# Editing a nanobody against a Paenibacillus STAS-like domain

The target was a STAS-like domain-containing protein from Paenibacillus, possibly one domain of it: MEIKIQNIVGDNCITREDGQKVYELIFPLLQRKDVVTLDFNNIGVFTSPFLNSAIGPLFKDFSREELREQLLFVNINSVGKSLMKIVIENSSRYYSDEKFRKVHDDILSENEDDGEEN

The starting binder was a nanobody (VHH) of 125 residues: QVQLQESGGGLVQAGGSLRLSCAASGGIFSLRIMGWFRQAPGKEREFVAASVRSGGSTYYADSVRGRFTISRDNAKNTVYLEMNSLKPEDTAVYYCAAENEPWFILNDADQYGFWGQGTQVTVSS

Co-folded model of the target and the binder:
């Protein structure tokens, strides 16, 4: 399924609020195991707040492998590509570490060295 | 090491058809994305089409949409490009490309880690 980002947010990917709109549109599609292609054609400006709110929270509910299989991109300009790479790496690490830390903290109070979650 | 080998290029008259093939060999496979790029003399390499293994999704450059069809045989790790209604501006070296990395931008050549040597397609008027 192809989604044209310009139709959702206009010519620029700037605000967290617009990023949230994209997240809310794609989340249920990913839950259904749909392959989603995000088309950034005609997007001139990208920001980290936009990409962090559109893409970052997906790592809370989907594994890296699930998103690798289901979430694809086209027509991202050079700035957007650089920012997307950073957002994906940071979000993947953040939510993996958060899950790991919660499990690890609970287990470490019992002197167990076991990071099985993630 | 993964190796990609193109075939099926040649000389054809405008309005004609060609079918390109690209076979992947020499490695362990789960090539998630296979696609085609082309480069005309004096121009930058441009995206033509991609096929995603999961869900059978395809994506086309606007300049070829409706005229070209990409397909793949996952059992053979082979991708095909059926090229119809060819125009002189389709003249280029056509490159097969493939990638397994996550977070993929389908029409960005820098994202593809595996490349063939190219096959020449020449469309005469």
């Amino acid at each position: 399924m192809e989604i044209k980002i310009q139709n959702i947010v206009g010519d620029n990917c700037i605000t967290r609020e617009d990023g949230q709109k994209v997240y809310e549109l794609i989340f249920p599609l990913l839950q259904r195991k749909d392959v989603v292609t995000l088309d950034f054609n005609n997007i001139g400006v990208f920001t980290s707040p936009f990409l962090n709110s559109a893409i970052g929270p997906l790592f809370k509910d989907f594994s890296r492998e699930e998103l690798r299989e289901q979430l694809l991109f086209v027509n991202i300009n050079s700035v957007g590509k650089s920012l997307m790479k950073i957002v994906i790496e940071n979000s993947s690490r953040y939510y993996s570490d958060e899950k790991f830390r919660k499990v690890h903290d609970d287990i470490l109070s019992e002197n167990e060295d076991d990071g099985e979650e993630n | 090491q993964v190796q990609l080998q193109e075939s099926g290029g040649g000389l054809v008259q405008a309005g004609g058809s060609l079918r390109l093939s690209c076979a992947a060999s020499g490695g362990i496979f789960s090539l998630r994305i296979m696609g085609w790029f082309r480069q005309a003399p004096g121009k930058e390499r441009e995206f033509v089409a991609a096929s995603v293994r999961s869900g059978g999704s395809t994506y086309y450059a606007d300049s070829v949409r409706g005229r070209f069809t990409i397909s793949r045989d996952n059992a053979k790790n082979t991708v095909y490009l059926e090229m119809n209604s060819l125009k002189p501006e389709d003249t280029a070296v056509y490159y097969c490309a493939a990638e397994n990395e996550p977070w993929f931008i389908l029409n960005d050549a820098d994202q593809y880690g595996f490349w063939g040597q190219g096959t020449q397609v020449t469309v005469s008027s």

The site combined a helical patch around target Phe59, Arg68 and Ile88 with a strand running from Leu71 to Val74. The binder's CDR3 lay across both, with CDR2 alongside. All complexes were modelled, so structures and binding outcomes alike are predictions, not measurements.

Each variant was built on the best design so far, the incumbent, and compared with it. Edited residues always belong to the binder, and numbering is sequential along each chain, following no antibody scheme.

## CDR2 and CDR3 along the target strand

The first variant changed Val52 to Tyr and Asp108 to Lys. Val52 had packed against target Leu72, and Asp108 had formed a salt bridge with target Lys81. The variant was predicted to bind less strongly than the incumbent, and it had no reliable pose. Tyrosine may have been too bulky, or the two lysines may have repelled each other.

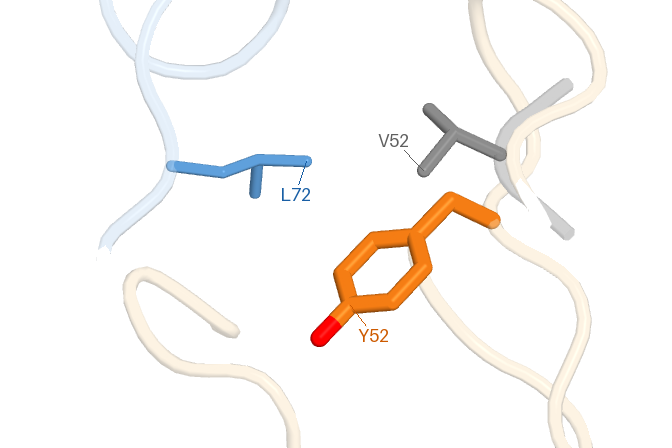
Val52 to Tyr beside target Leu72, with the old side chain gray, the new one orange and target residues blue. Here and below, any dashes link polar atoms that lie close in one sampled model; some don't hold up in repeat predictions, and the text doesn't count them.

Phe104 to Pro replaced a residue that shared a backbone hydrogen bond with target Phe73. The edit was a predicted improvement for binding and was carried forward. Pro104 only grazed Phe73, and binder Arg32 lost its salt bridge to target Glu69, so the contacts did not explain the gain. Proline restricts the backbone and may have held CDR3 in a suitable shape.

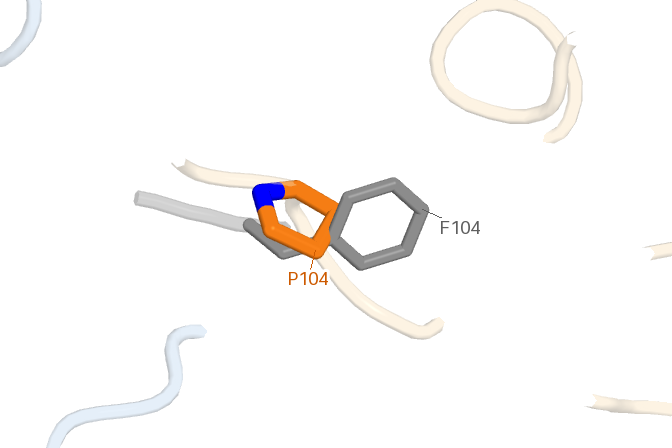
Phe104 to Pro, with no target residue near enough to be drawn.

Tyr59 to Ile was paired with Ile105 to Arg. The tyrosine had rested on target Glu2, Thr37 and Val74, and the isoleucine on target Phe73, Val74, Ile76 and Lys81. The computed verdict was greatly reduced binding, with no dependable pose. Losing the broad ring could have been responsible, as could putting a positive charge among hydrophobic residues next to Lys81.

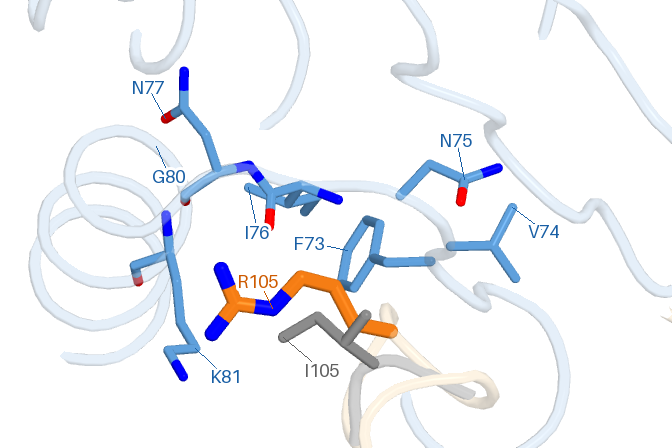
Ile105 to Arg, laid onto the earlier design's pose, among target residues including Phe73, Ile76 and Lys81.

Tyr59 to Leu, made alone, altered the same contact with target Glu2, Thr37 and Val74. Predicted affinity fell steeply, and the binder found no convincing placement. Leucine is hydrophobic but lacks tyrosine's reach, flat face and hydroxyl, some of which this surface apparently needed.

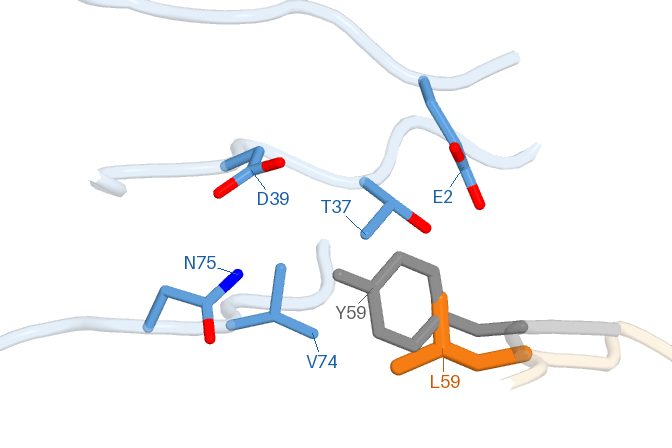
Tyr59 to Leu near target Glu2, Thr37 and Val74.

## Position 106 and its surroundings

Pro102 to Gln came with Leu106 to Ile. Pro102 had just brushed target Arg68, while Leu106 had packed on target Leu72 and Val74 and made a backbone hydrogen bond with Phe73. Once these edits were made, the modelled interaction was undermined. Ile106 kept those contacts, and Gln102 gained a backbone hydrogen bond to Arg68. Among other shifts, binder Tyr59 and Arg65 lost touch with target Glu2, and binder Asn107 lost a hydrogen bond to target Asn75. These losses may have outweighed the new bonds.

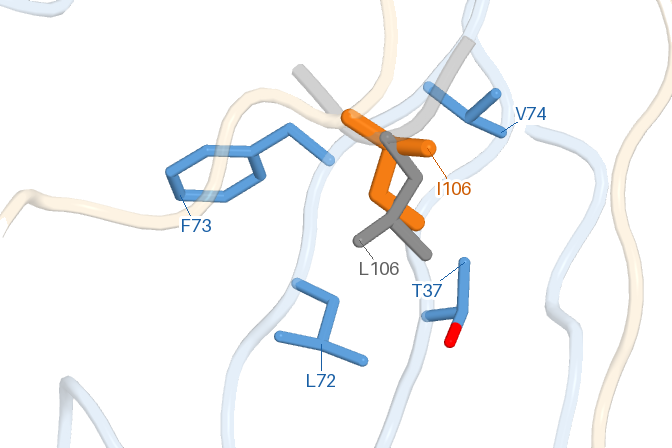
Leu106 to Ile against target Leu72, Phe73 and Val74.

Leu106 to Ile was then combined with Asn107 to Asp. Beside the leucine's strand contacts, Asn107 had touched target Val74 and hydrogen-bonded to Asn75, including its backbone. This variant was predicted to bind far less strongly than the incumbent and had no trustworthy pose. Aspartate cannot donate hydrogen bonds as asparagine's amide does, a plausible cost, although the edit was not tested alone.

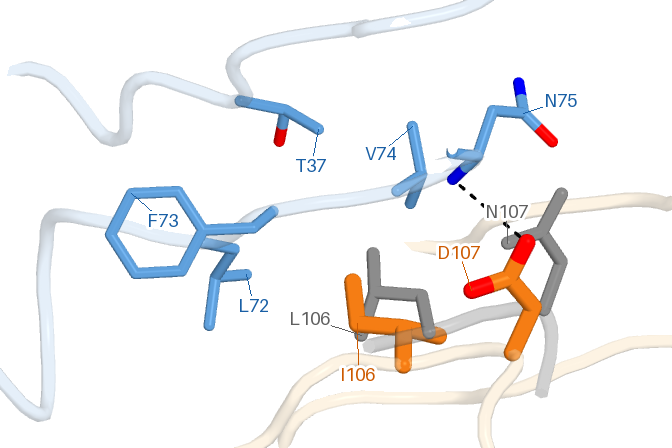
Leu106 to Ile and Asn107 to Asp along target Leu72 to Asn75.

Another variant joined Ser54 to Gly with Leu106 to Ile. Ser54 had lain against target Glu69, and Leu106 against the strand. Together the edits were a predicted setback for binding. Gly54 made no lasting contact, Ile106 retained the leucine's partners, and binder Trp103 gained a hydrogen bond to the backbone of target Leu71. Glycine may have loosened CDR2, or isoleucine's branching close to the backbone may have fitted less well.

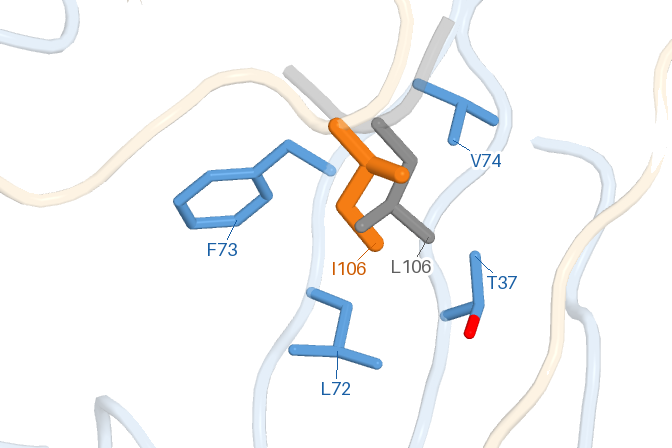
Leu106 to Ile beside target Thr37, Leu72, Phe73 and Val74.

## The CDR2 face and the helical pocket

Tyr59 to Leu was next paired with Trp103 to Tyr. Tyr59 had covered target Glu2, Thr37 and Val74, while Trp103 had filled a pocket formed by target Phe59, Leu67, Arg68, Phe73 and Ile88. The computed verdict was sharply reduced binding, without a reliable pose. Leu59 had done as much on its own, so this revealed little about tyrosine in the pocket.

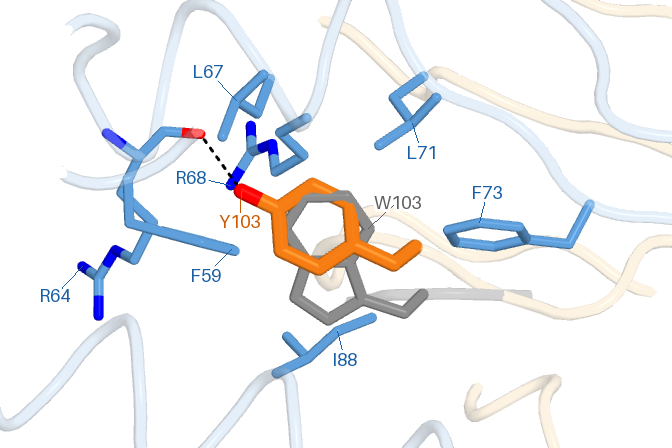
Trp103 to Tyr among target residues including Phe59, Leu67, Arg68 and Ile88.

Gly55 to Gln and Tyr59 to Lys changed one residue with no stable target contact and another that spanned target Glu2, Thr37 and Val74. With both introduced, predicted affinity dropped a long way, and no credible pose emerged. Lysine could in principle pair with Glu2, but a flexible chain was probably a poor substitute for the ring. Gln55 may also have contributed.

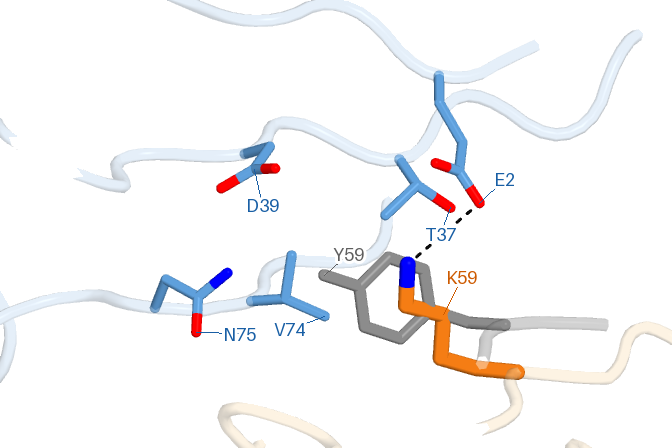
Tyr59 to Lys near target Glu2, Thr37, Asp39 and Val74.

Gly55 to Phe with Tyr59 to Leu revisited the same two positions, the free glycine and the well-packed tyrosine. The modelled interaction was severely undermined. Phe55 reached target Val35, Glu69 and Gln70, and binder Trp103 hydrogen-bonded to the backbone of target Leu67, but Leu59 touched only Val74. The added contacts apparently could not make up for the missing tyrosine.

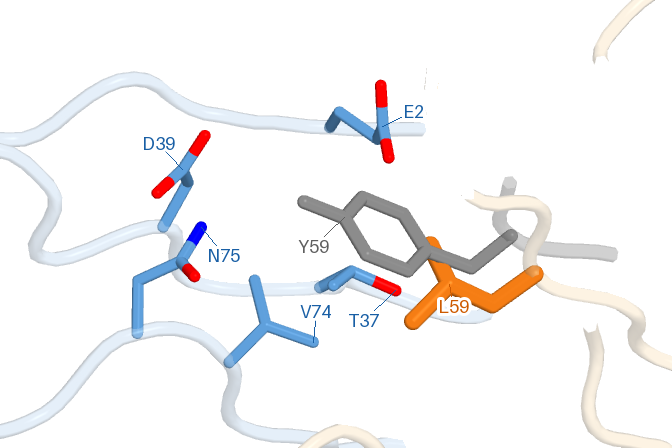
Tyr59 to Leu beside target Glu2, Thr37, Val74 and Asn75.

Ser57 to Trp accompanied Leu106 to Ile. Ser57 had touched target Val35, and Leu106 had lain along target Leu72 to Val74. The variant was predicted to bind more weakly than the incumbent. Trp57 reached both Val35 and Leu72, Ile106 kept its contacts, and binder Trp103 bonded to the backbone of target Leu71. However, binder Arg65 lost its salt bridge to target Glu2. Every variant carrying Ile106 had fallen behind, so tryptophan's bulk was not necessarily the cause.

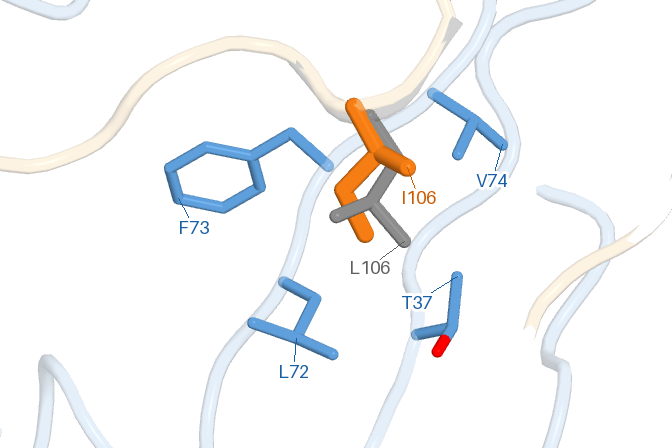
Leu106 to Ile facing target Leu72 and Val74.

Ser54 to Ile was combined with Trp103 to Phe. The serine had contacted target Glu69, and the tryptophan had occupied the helical pocket. The pair was a predicted improvement for binding and entered the incumbent. Ile54 still packed on Glu69, while Phe103 kept all the pocket contacts and added target Arg64. Binder Arg32 regained its salt bridge to Glu69, though binder Arg65 lost its own to target Glu2. The smaller ring may have seated better, or isoleucine may have offered more packing surface, but neither edit was isolated.

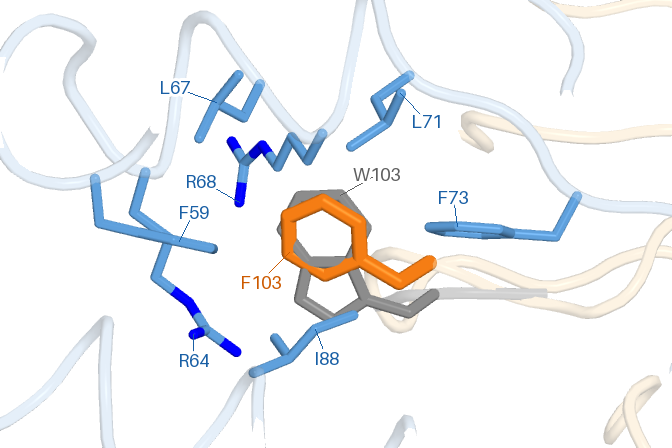
Trp103 to Phe among target Phe59, Arg64, Leu67, Arg68, Phe73 and Ile88.

## The CDR3 positions flanking the pocket

Pro102 to Val altered a residue that now packed on target Arg68. The computed verdict was reduced binding. Val102 hardly met Arg68, and binder Ile105 lost contact with target Val74. Binder Pro104 gained a backbone hydrogen bond with target Phe73, and binder Asp110 a salt bridge with target Lys81, yet these did not compensate. Proline's constraint on the loop may have mattered more.

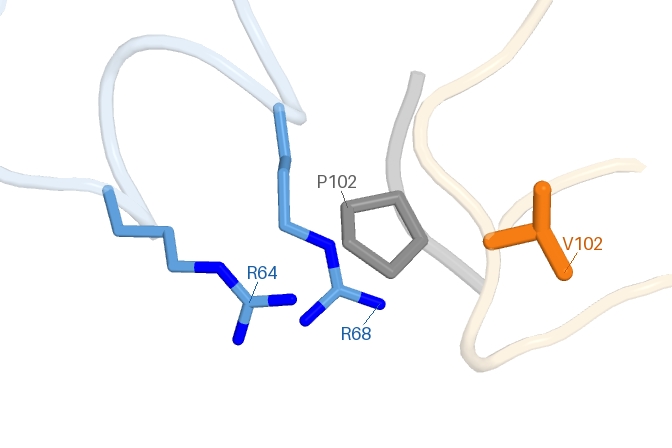
Pro102 to Val near target Arg64 and Arg68.

Pro102 to Trp and Leu106 to Met changed the residues lying on target Arg68 and on target Leu72 and Val74, respectively. Predicted affinity fell markedly. Trp102 left Arg68 for target Arg64 and Ile88, while Met106 preserved the packing and the backbone bond to Phe73. The result again fitted a need for proline at 102, although methionine's flexibility could have added to the cost.

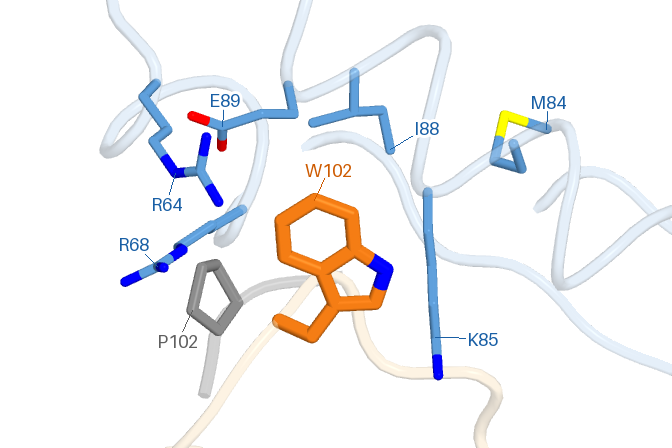
Pro102 to Trp near target Arg64, Arg68, Met84 and Ile88.

Ile105 to Asn put a polar side chain where isoleucine had packed against target Phe73, Val74, Ile76 and Lys81. The modelled interaction was greatly weakened. Asn105 hydrogen-bonded to the backbone of target Asn75 and Ile76, but lost the packing on Phe73 and Lys81. Hydrogen bonds that largely replace bonds to water were probably poor payment for lost hydrophobic contact.

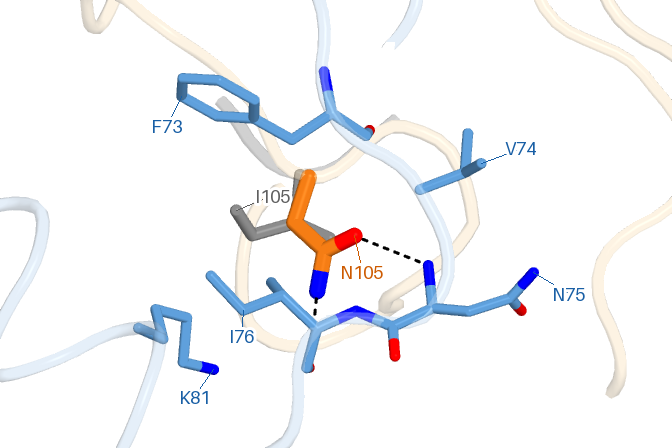
Ile105 to Asn among target Phe73 to Ile76 and Lys81.

Ser57 to Thr was paired with Ile105 to Val. Ser57 had touched target Val35, and Ile105 had sat between target Phe73, Val74, Ile76 and Lys81. This variant was predicted to bind more strongly than the incumbent and replaced it. Thr57 extended to target Leu72, and Val105 kept all of isoleucine's partners. Salt bridges also formed from binder Arg65 to target Glu2 and from binder Asp110 to target Lys81. Adding one carbon at 57 and removing one at 105 may have refined the fit, though their shares could not be separated.

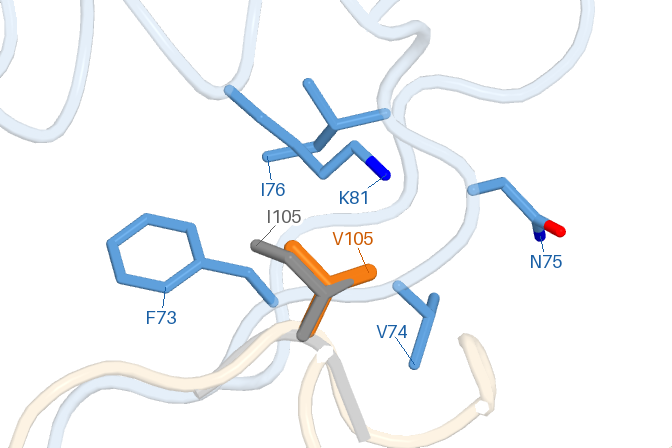
Ile105 to Val against target Phe73, Val74, Ile76 and Lys81.

## Charged and hydrophobic patches around the site

Ile54 to Leu and Thr57 to Leu changed the CDR2 residues resting on target Glu69 and on target Val35 and Leu72, respectively. The edits were a predicted setback for binding. Both leucines kept the same partners, but binder Asp110 lost its salt bridge to target Lys81. The local contacts offered no explanation, although both old residues branch close to the backbone and may have steadied the loop.

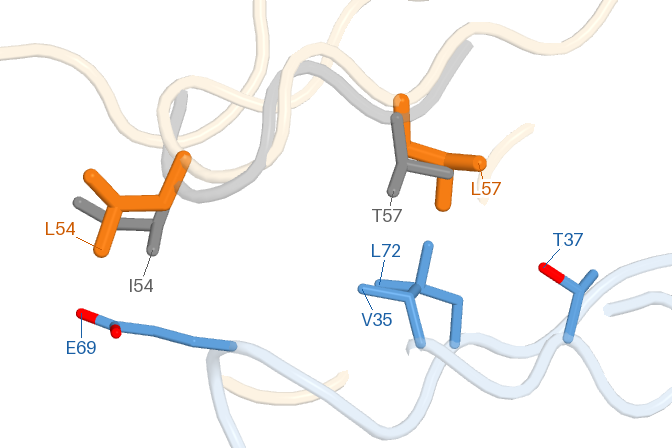
Ile54 to Leu and Thr57 to Leu near target Val35, Glu69 and Leu72.

Phe103 to Glu came with Gln111 to Asp. Phe103 had filled the helical pocket, and Gln111 had only skimmed target Lys81. The computed verdict was reduced binding. Glu103 formed salt bridges with target Arg64 and Arg68 but lost contact with target Phe59 and Leu67. Asp111 paired with Lys81 while binder Asp110 let go of it. Charge pairing at the pocket's rim probably could not replace a ring inside it, and the bridge to Lys81 had merely changed hands.

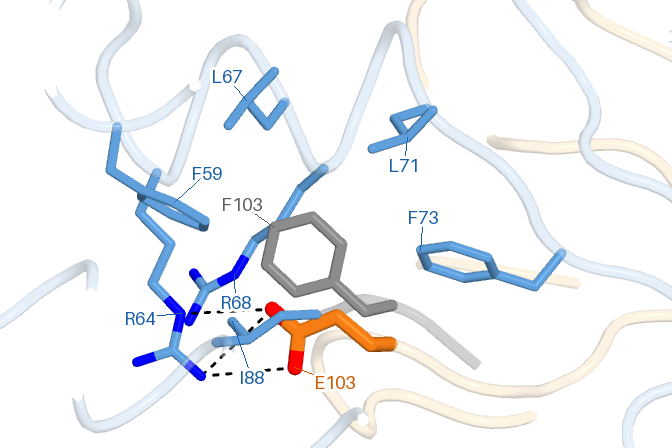
Phe103 to Glu among target Phe59, Arg64, Leu67, Arg68 and Ile88.

## The interface as a whole

The best design carried Ser54 to Ile, Ser57 to Thr, Trp103 to Phe, Phe104 to Pro and Ile105 to Val. It had a confidently modelled interface and was predicted to bind far better than the start.

Its sequence was: QVQLQESGGGLVQAGGSLRLSCAASGGIFSLRIMGWFRQAPGKEREFVAASVRIGGTTYYADSVRGRFTISRDNAKNTVYLEMNSLKPEDTAVYYCAAENEPFPVLNDADQYGFWGQGTQVTVSS

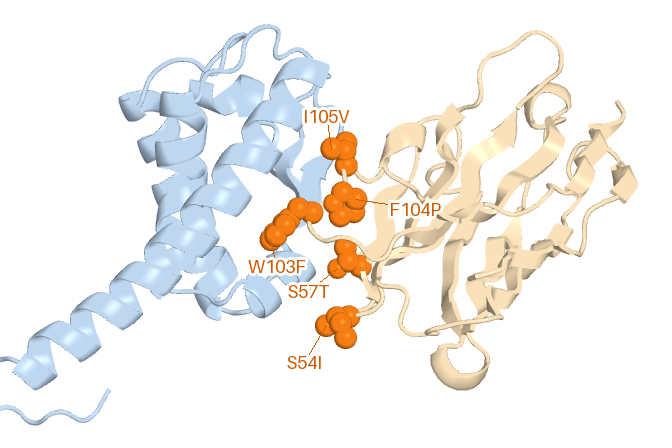
The final complex, with the target pale blue, the binder pale orange and side chains that differ from the start as orange spheres.

The predictions favored a hydrophobic CDR3 core, with phenylalanine at 103 in the helical pocket and a compact nonpolar residue at 105 between target Phe73 and Ile76. They favored proline at 102 and 104, probably for loop shape. The best design also retained Leu106 and Asn107 to pack on the target strand and hydrogen-bond to Phe73 and Asn75.

In CDR2, they favored tyrosine at 59 over target Glu2 and Val74, supported by modest branched side chains at 52, 54 and 57. Charge sat best at the margins, where binder Arg32 paired with target Glu65 and Glu69, binder Arg65 with target Glu2, and binder Asp108 and Asp110 with target Lys81.

The predictions argued most clearly against replacing Tyr59 or Pro102, or making position 105 polar. Charge at 103, isoleucine at 106 and large aromatics at 52, 55 or 57 also looked unpromising, though each was tried only alongside another edit. New hydrogen bonds and salt bridges were not enough when they came at the expense of core packing.